The starting design is a 63-residue minibinder that sets three helices and a short strand against an Asp23/Gls24 family envelope stress response protein from Dialister. All structures and outcomes here are predicted, and none is measured.

Target sequence: MAAAEIKTSLGIISISEQVLATIARDTALQINEVMSMDGRYSHGISSVIGDGDAEGVRVSIRNKNVIIDLYICVKHGMRIPAVALQLQEAVKEDIFQYTGITVAEVNVNVQQIVFGAAR

Starting binder: SDEEAKERFLSIYRRLGEFNPKMRERGERQIKIVNENPELIKRLKSLLPALEKGFEVTPPKEQ

The two are predicted to dock like this:
């Protein structure tokens, strides 16, 4: 049960992996080139949809380093490296803006490229 | 309602701000953004459940 921590003179603010994962998922879905998150990859092993879980995001905290793994489906014809960079920058920025946590890594895993009118 | 969601969001960050003033500023900044971009209220509402239960504060307690 790992959490990111902000130490202050008045105590410790602990930020759950669920908060970090939910922000990351929401941020990724704001990117126009992202069709969907890959719901087979969730924080935790369950693939239960509809619990408000952060589908397509895994958060790891290792030696106080926050690592975000994104599993996404993108539209055909997109420049994947550019989309990945955009996602990395946006997720790091939003997590910092909501929590003050500096994310060490955002890894983008493109699980599927969607063709036509699929979504 | 939308205004209730904004108040719940601010309440979280004001409480965190008692321990880290920058946290209050972060919450206020997000509300300003939502006020300027009302379509973002859905994003704020979707984050609220996680935010309400995902922050814990441990006092410096021990001597």
């Amino acid at each position: 049960m790992a959490a990111a921590e902000i130490k202050t003179s008045l105590g410790i603010i602990s930020i759950s992996e669920q908060v970090l994962a939910t922000i990351a998922r929401d941020t990724a879905l704001q990117i126009n080139e992202v069709m969907s998150m890959d719901g087979r990859y969730s924080h935790g092993i369950s693939s239960v949809i509809g619990d408000g879980d952060a589908e397509g995001v895994r958060v790891s905290i290792r030696n106080k380093n926050v690592i975000i793994d994104l599993y996404i489906c993108v539209k055909h014809g997109m420049r994947i490296p550019a989309v990945a960079l955009q996602l990395q920058e946006a997720v790091k920025e939003d997590i910092f803006q909501y929590t003050g946590i500096t994310v060490a890594e955002v890894n983008v895993n493109v699980q599927q490229i969607v063709f036509g009118a699929a979504r | 309602s939308d205004e209730e969601a904004k108040e719940r969001f601010l309440s979280i960050y004001r409480r965190l701000g008692e321990f880290n003033p920058k946290m209050r500023e972060r919450g206020e900044r997000q509300i300003k953004i939502v006020n300027e971009n009302p379509e973002l209220i859905k994003r704020l509402k979707s984050l609220l459940p996680a935010l309400e239960k995902g922050f814990e504060v441990t006092p410096p307690k021990e001597q």

The binder's Gly54, Glu56 and Thr58 pair backbone to backbone with Ser16, Ser14 and Ile12 of a target strand. Binder residues Phe9, Tyr13, Gln30 and Leu47 surround target Tyr98, while binder Arg43 forms salt bridges with target Asp26 and Asp94. Each candidate makes one or more swaps in the parent, the best binder so far.

## Candidate 1

Asn20→Val, Leu47→Lys and Phe55→Ser come together. Asn20 grazes target Ile6, Thr8 and Ile13, Leu47 rests against target Thr22, Ile23 and Tyr98, and Phe55 covers target Ile15. This binder is predicted to stick far worse than the parent. It has no reliable placement, plausibly because polar groups replace hydrophobic contacts.

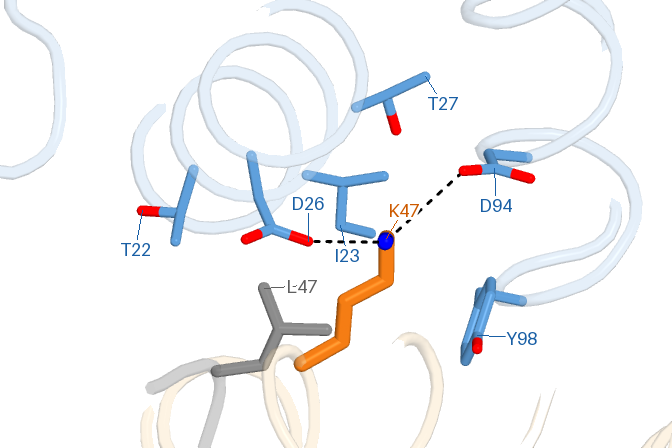
Leu47→Lys beside target Thr22, Ile23 and Tyr98, with the old side chain gray, the new one orange and target residues blue. These views use one predicted model apiece and draw its polar contacts as dashes; the description keeps to bonds found in a majority of the models.

## Candidate 2

Asn20→Met, Arg29→Phe and Pro60→Ile alter the peripheral Asn20, an arginine hydrogen-bonded to target Gln97, and a proline lying against target Leu10 and Gly11. Modeling suggests a large loss of affinity. No dependable complex emerges to show which swap is responsible.

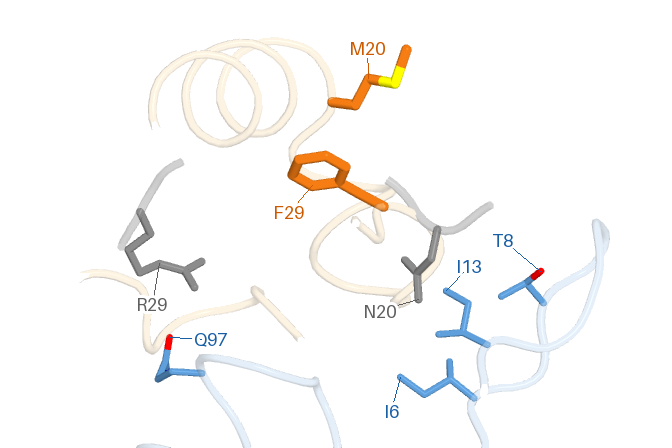
Asn20→Met and Arg29→Phe laid onto the parent's pose, near target Ile6, Thr8, Ile13 and Gln97.

## Candidate 3

Ala50→Leu enlarges a third-helix residue touching target Val19 and Thr22. The prediction: a worse binder. Leucine meets target Gln18 and Thr22, and binder Arg43 loses its salt bridge to target Asp26, suggesting that the added bulk nudges the helix.

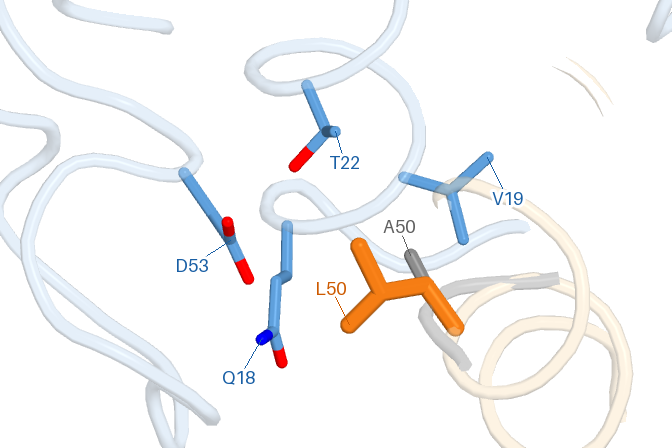
Ala50→Leu beside target Gln18, Val19 and Thr22.

## Candidate 4

Gln30→Tyr, Arg43→Lys and Leu47→Asn change the salt-bridging arginine and neighbors of target Tyr98, to which Gln30 hydrogen-bonds. In a word, predicted binding is worse, and by a wide margin. The binder's position is unresolved, though disrupted packing around target Tyr98 is a plausible cause.

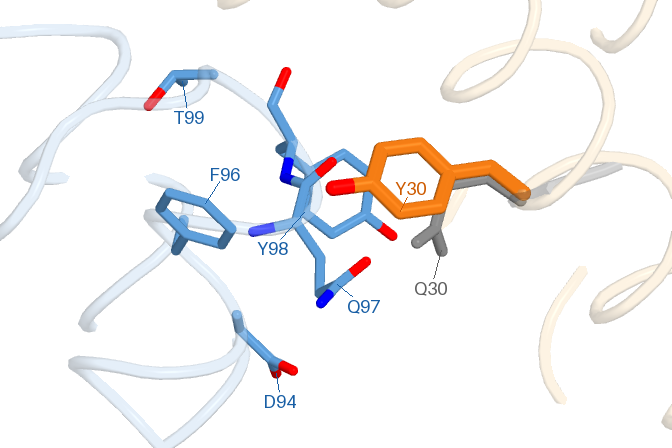
Gln30→Tyr laid onto the parent's pose, near target Asp94, Gln97 and Tyr98.

## Candidate 5

Pro59→Asn replaces a strand residue that only brushes target Leu10 and Gly11. By the model's reckoning, the variant binds about as well as the parent, which is retained. Asparagine makes the same faint contact, so this side chain probably contributes little.

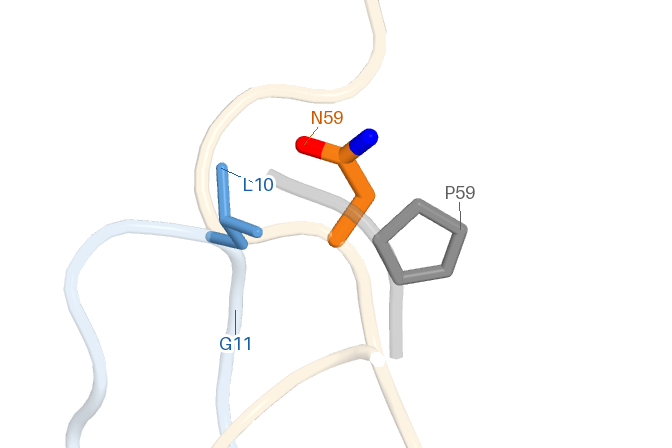
Pro59→Asn beside target Leu10 and Gly11.

## Candidate 6

Phe9→Trp enlarges a first-helix contact with target Tyr98, while Gly54→Gln and Glu56→His alter residues paired with target Ser16 and Ser14. This binder is expected to hold the target far less well than the parent. Its pose is uncertain, but a side chain at position 54 may hinder strand pairing.

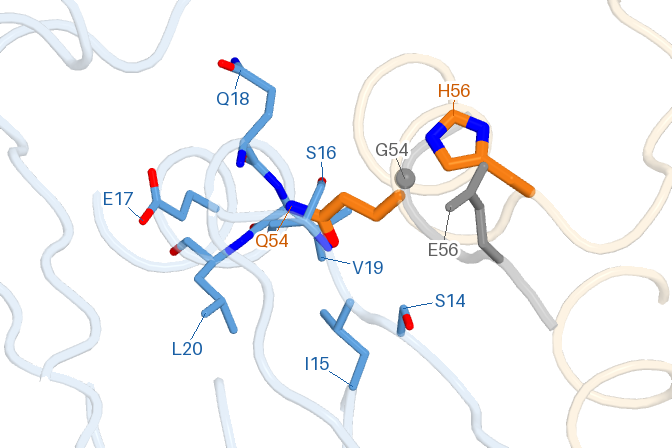
Gly54→Gln and Glu56→His laid onto the parent's pose, near target Ser14, Ser16 and Val19.

## Candidate 7

Asn20→Thr and Pro59→Ala change marginal contacts, and Glu56→Asn changes the backbone partner of target Ser14. Modeling indicates a steep fall in affinity, with no trustworthy bound arrangement. Asparagine's low strand propensity could contribute, but its effect is not isolated.

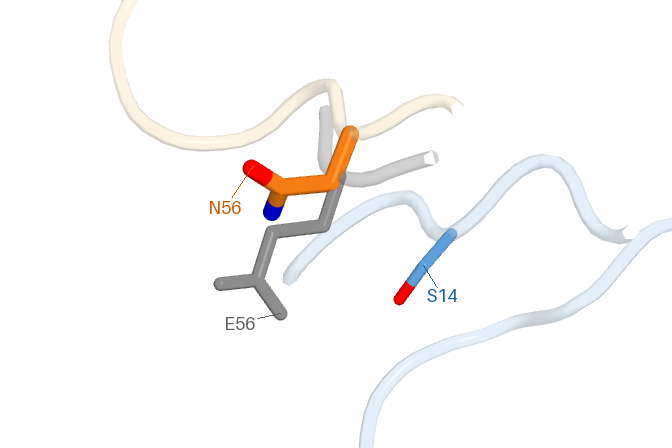
Glu56→Asn beside target Ser14.

## Candidate 8

Phe9→Trp, Arg43→His and Ala50→Leu alter contacts with the target's Tyr98, its Asp26 and Asp94, and its Val19 and Thr22, respectively. The computed result: a much worse binder, without a settled pose. Histidine, shorter and mostly uncharged, probably cannot maintain the salt bridges, and Leu50 is already unfavorable alone.

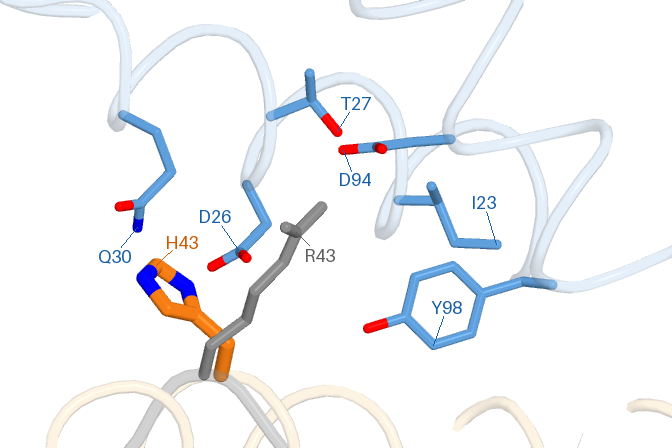
Arg43→His laid onto the parent's pose, near target Asp26, Thr27 and Asp94.

## Candidate 9

Leu16→Phe places a ring where the first helix meets target Ile13. In short, predicted binding is far worse. Phenylalanine keeps that contact, but binder Phe19 loses its backbone hydrogen bond to target Thr8, and binder Ala50 leaves target Thr22. The ring seems too bulky for the binder to seat as before.

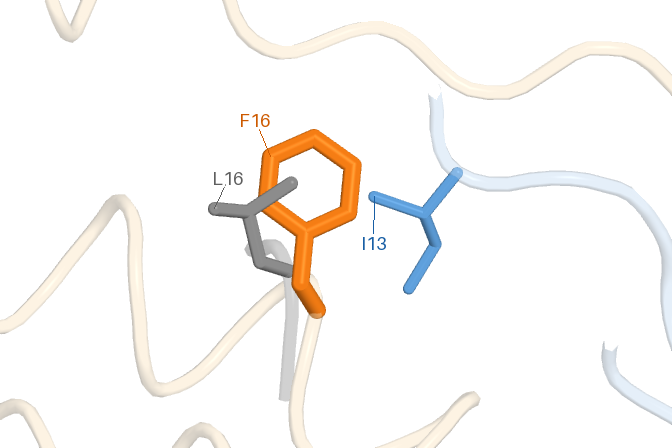
Leu16→Phe beside target Ile13.

## Candidate 10

Pro60→Lys changes the loop residue resting on target Leu10 and Gly11. The model rates this variant a stronger binder, and it becomes the parent. Lys60 still touches target Leu10 and now hydrogen-bonds to it backbone to backbone. Proline lacks an amide hydrogen, so its removal likely extends the strand pairing. Isoleucine also supplies that hydrogen in candidate 2, where its branching or the accompanying swaps may outweigh any benefit.

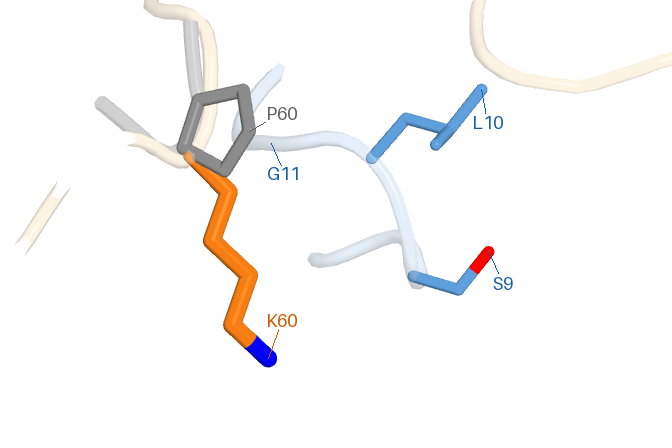
Pro60→Lys beside target Ser9, Leu10 and Gly11.

## Candidate 11

Ser46→Asn alters a glancing contact with target Asp26, while Gly54→Leu and Thr58→Leu alter the backbone partners of target Ser16 and Ile12. The resulting binder is predicted to stick much more weakly than the parent and cannot be placed reliably. As in candidate 6, losing the compact, flexible glycine at the helix-to-strand junction may be costly.

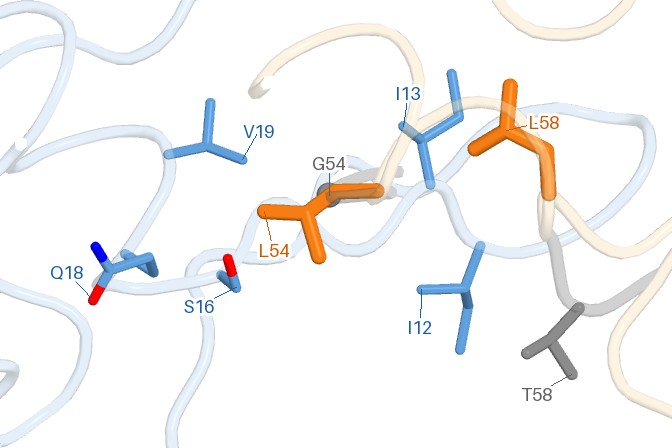
Gly54→Leu and Thr58→Leu near target Ile12, Ser16 and Val19.

## Candidate 12

The swaps are Phe9→Asn, Phe19→Ile and Arg29→Leu. Phe9 contacts target Tyr98, Phe19 contacts target Thr8, Leu10 and Ile13, and Arg29 now just reaches target Gln97. Modeling suggests sharply reduced affinity and leaves the complex undefined. Lost aromatic packing against target Tyr98 is one possible cause.

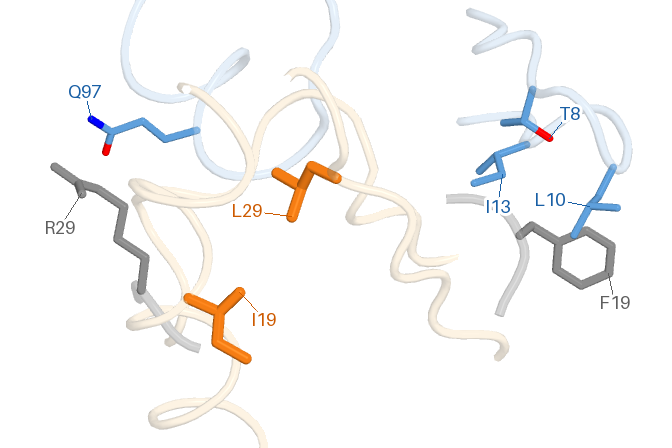
Phe19→Ile and Arg29→Leu laid onto the parent's pose, near target Thr8, Leu10, Ile13 and Gln97.

## Candidate 13

Phe19→Leu, Ser46→Arg and Phe55→Ile replace a ring on target Leu10 and Ile13, a serine near target Asp26, and a ring on target Ile15. The prediction: a better binder, carried forward as the parent. Arg46 forms a salt bridge with target Asp26, Leu19 adds target Gly11 to its contacts, and binder Gly54 gains a hydrogen bond to target Ser16. Ile55 only skims the target, and binder Asn20 and Ala50 lose some packing. The new charge pair is an appealing explanation, though no swap is tested alone.

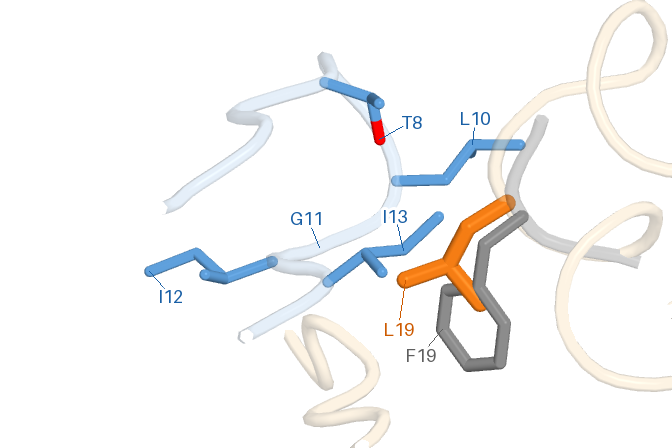
Phe19→Leu beside target Thr8, Leu10, Gly11 and Ile13.

## Candidate 14

Leu16→Ala trims the contact with target Ile13, while Glu56→Lys and Thr58→Ile change the partners of target Ser14 and Ile12. In a word, computed binding is better, and this becomes the parent. These contacts persist, binder Arg29 settles against target Gln97, and binder Gly54 loses its added hydrogen bond. The contacts do not clearly explain the gain. Less crowding at position 16, isoleucine's strand preference or added positive charge near an acidic target may help.

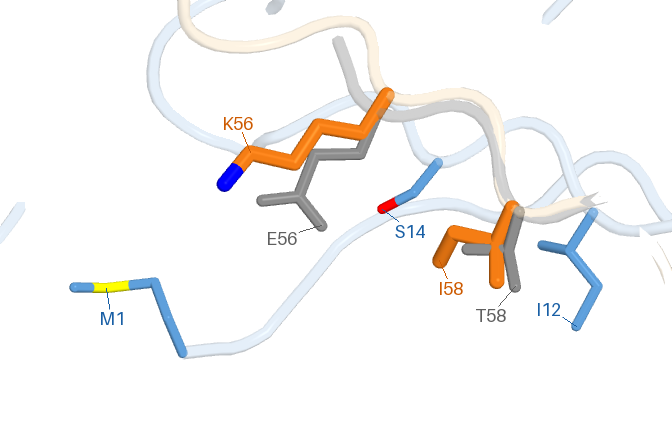
Glu56→Lys and Thr58→Ile near target Met1, Ile12 and Ser14.

## Candidate 15

Arg43→Leu, Ala50→Leu and Leu51→Ser all lie in the third helix. Arg43 bridges target Asp26 and Asp94, Ala50 touches target Thr22, and Leu51 grazes target Val19. By the model's reckoning, the variant is far weaker than the parent. Leu43 lies against target Asp26 and Tyr98, Leu50 again reaches target Gln18, and Ser51 stays marginal. Lost charge pairing and added bulk likely outweigh new contacts with target Thr8 and Ile13.

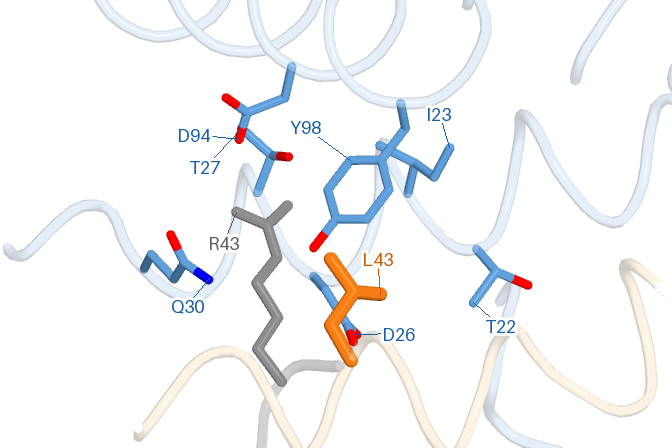
Arg43→Leu beside target Asp26, Asp94 and Tyr98.

## Candidate 16

Leu19→Val, Arg26→Tyr and Arg43→Ser change the leucine spanning target Leu10 to Ile13, an arginine hydrogen-bonded to the backbone of target Phe96, and the arginine between the target aspartates. This binder is predicted to stick less well than the parent. Val19 adds contact with target Thr8, Tyr26 rests on target Thr99 and Gly100, and Ser43 hydrogen-bonds to target Asp26 and Gln30. These probably cannot offset the lost salt bridges and the lost hydrogen bonds to target Phe96 and Tyr98.

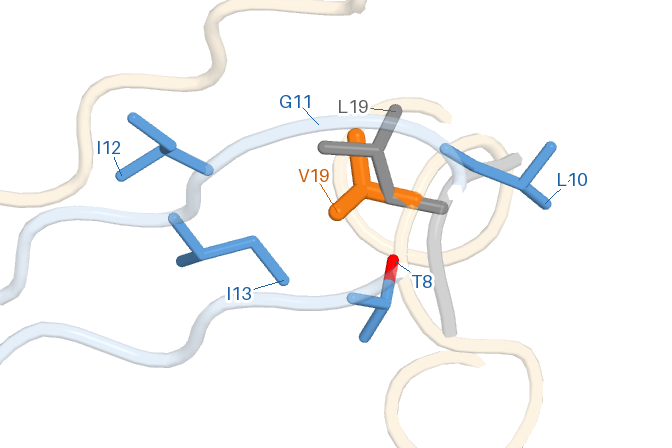
Leu19→Val beside target Thr8 and Leu10 through Ile13.

## Candidate 17

Arg43→Lys changes the residue that bridges target Asp26 and Asp94 and hydrogen-bonds to target Thr27. Modeling suggests roughly unchanged affinity, and the parent stays. Lysine keeps only the Asp94 salt bridge but lies against target Asp26 and Tyr98. A long, positive side chain apparently suffices, hinting that the other swaps drive the decline in candidate 4.

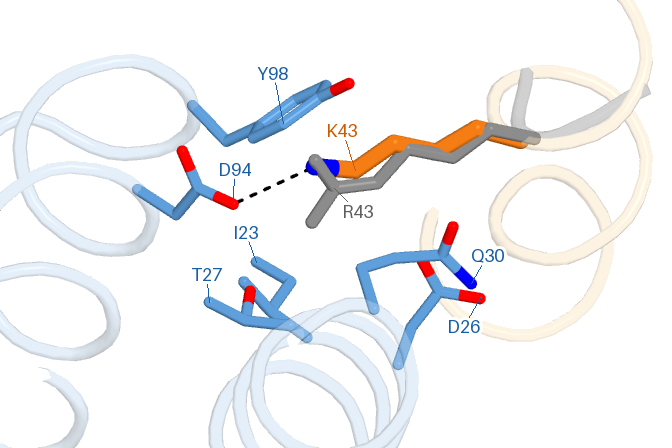
Arg43→Lys beside target Asp26, Asp94 and Tyr98.

## Final design

Candidate 14 is the best overall and is predicted to bind far better than the start. It carries Leu16→Ala, Phe19→Leu, Ser46→Arg, Phe55→Ile, Glu56→Lys, Thr58→Ile and Pro60→Lys.

Final binder: SDEEAKERFLSIYRRAGELNPKMRERGERQIKIVNENPELIKRLKRLLPALEKGIKVIPKKEQ

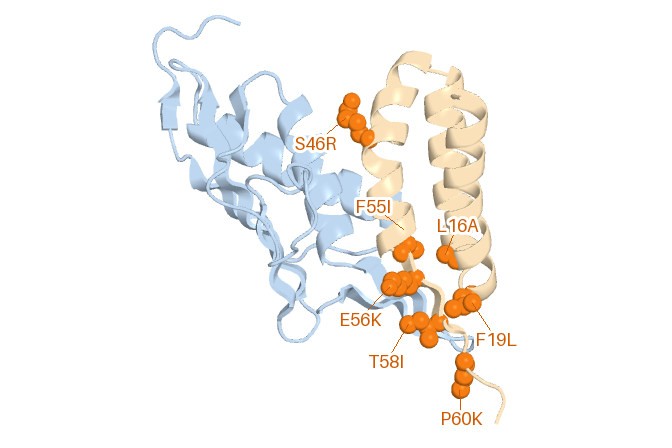
The final complex, with the target pale blue, the binder pale orange and side chains that differ from the start as orange spheres.

## What the target favors

The predictions favor backbone pairing along target Leu10 to Ser16 through binder positions 54, 56, 58 and 60, with glycine at 54 and lysine rather than proline at 60. Beside that strand, they favor modest aliphatic side chains at binder positions 16, 19 and 55. Target Tyr98 remains enclosed by binder Phe9, Tyr13, Gln30 and Leu47, with binder Arg26 bonding to the backbone nearby. Target Asp26 and Asp94 are best met by arginine or lysine at binder position 43 and arginine at 46.

Single swaps argue against extra bulk at binder positions 16 and 50. Combined swaps argue, less conclusively, against removing the charge at 43, making 47 polar, or replacing Phe9 or Gly54.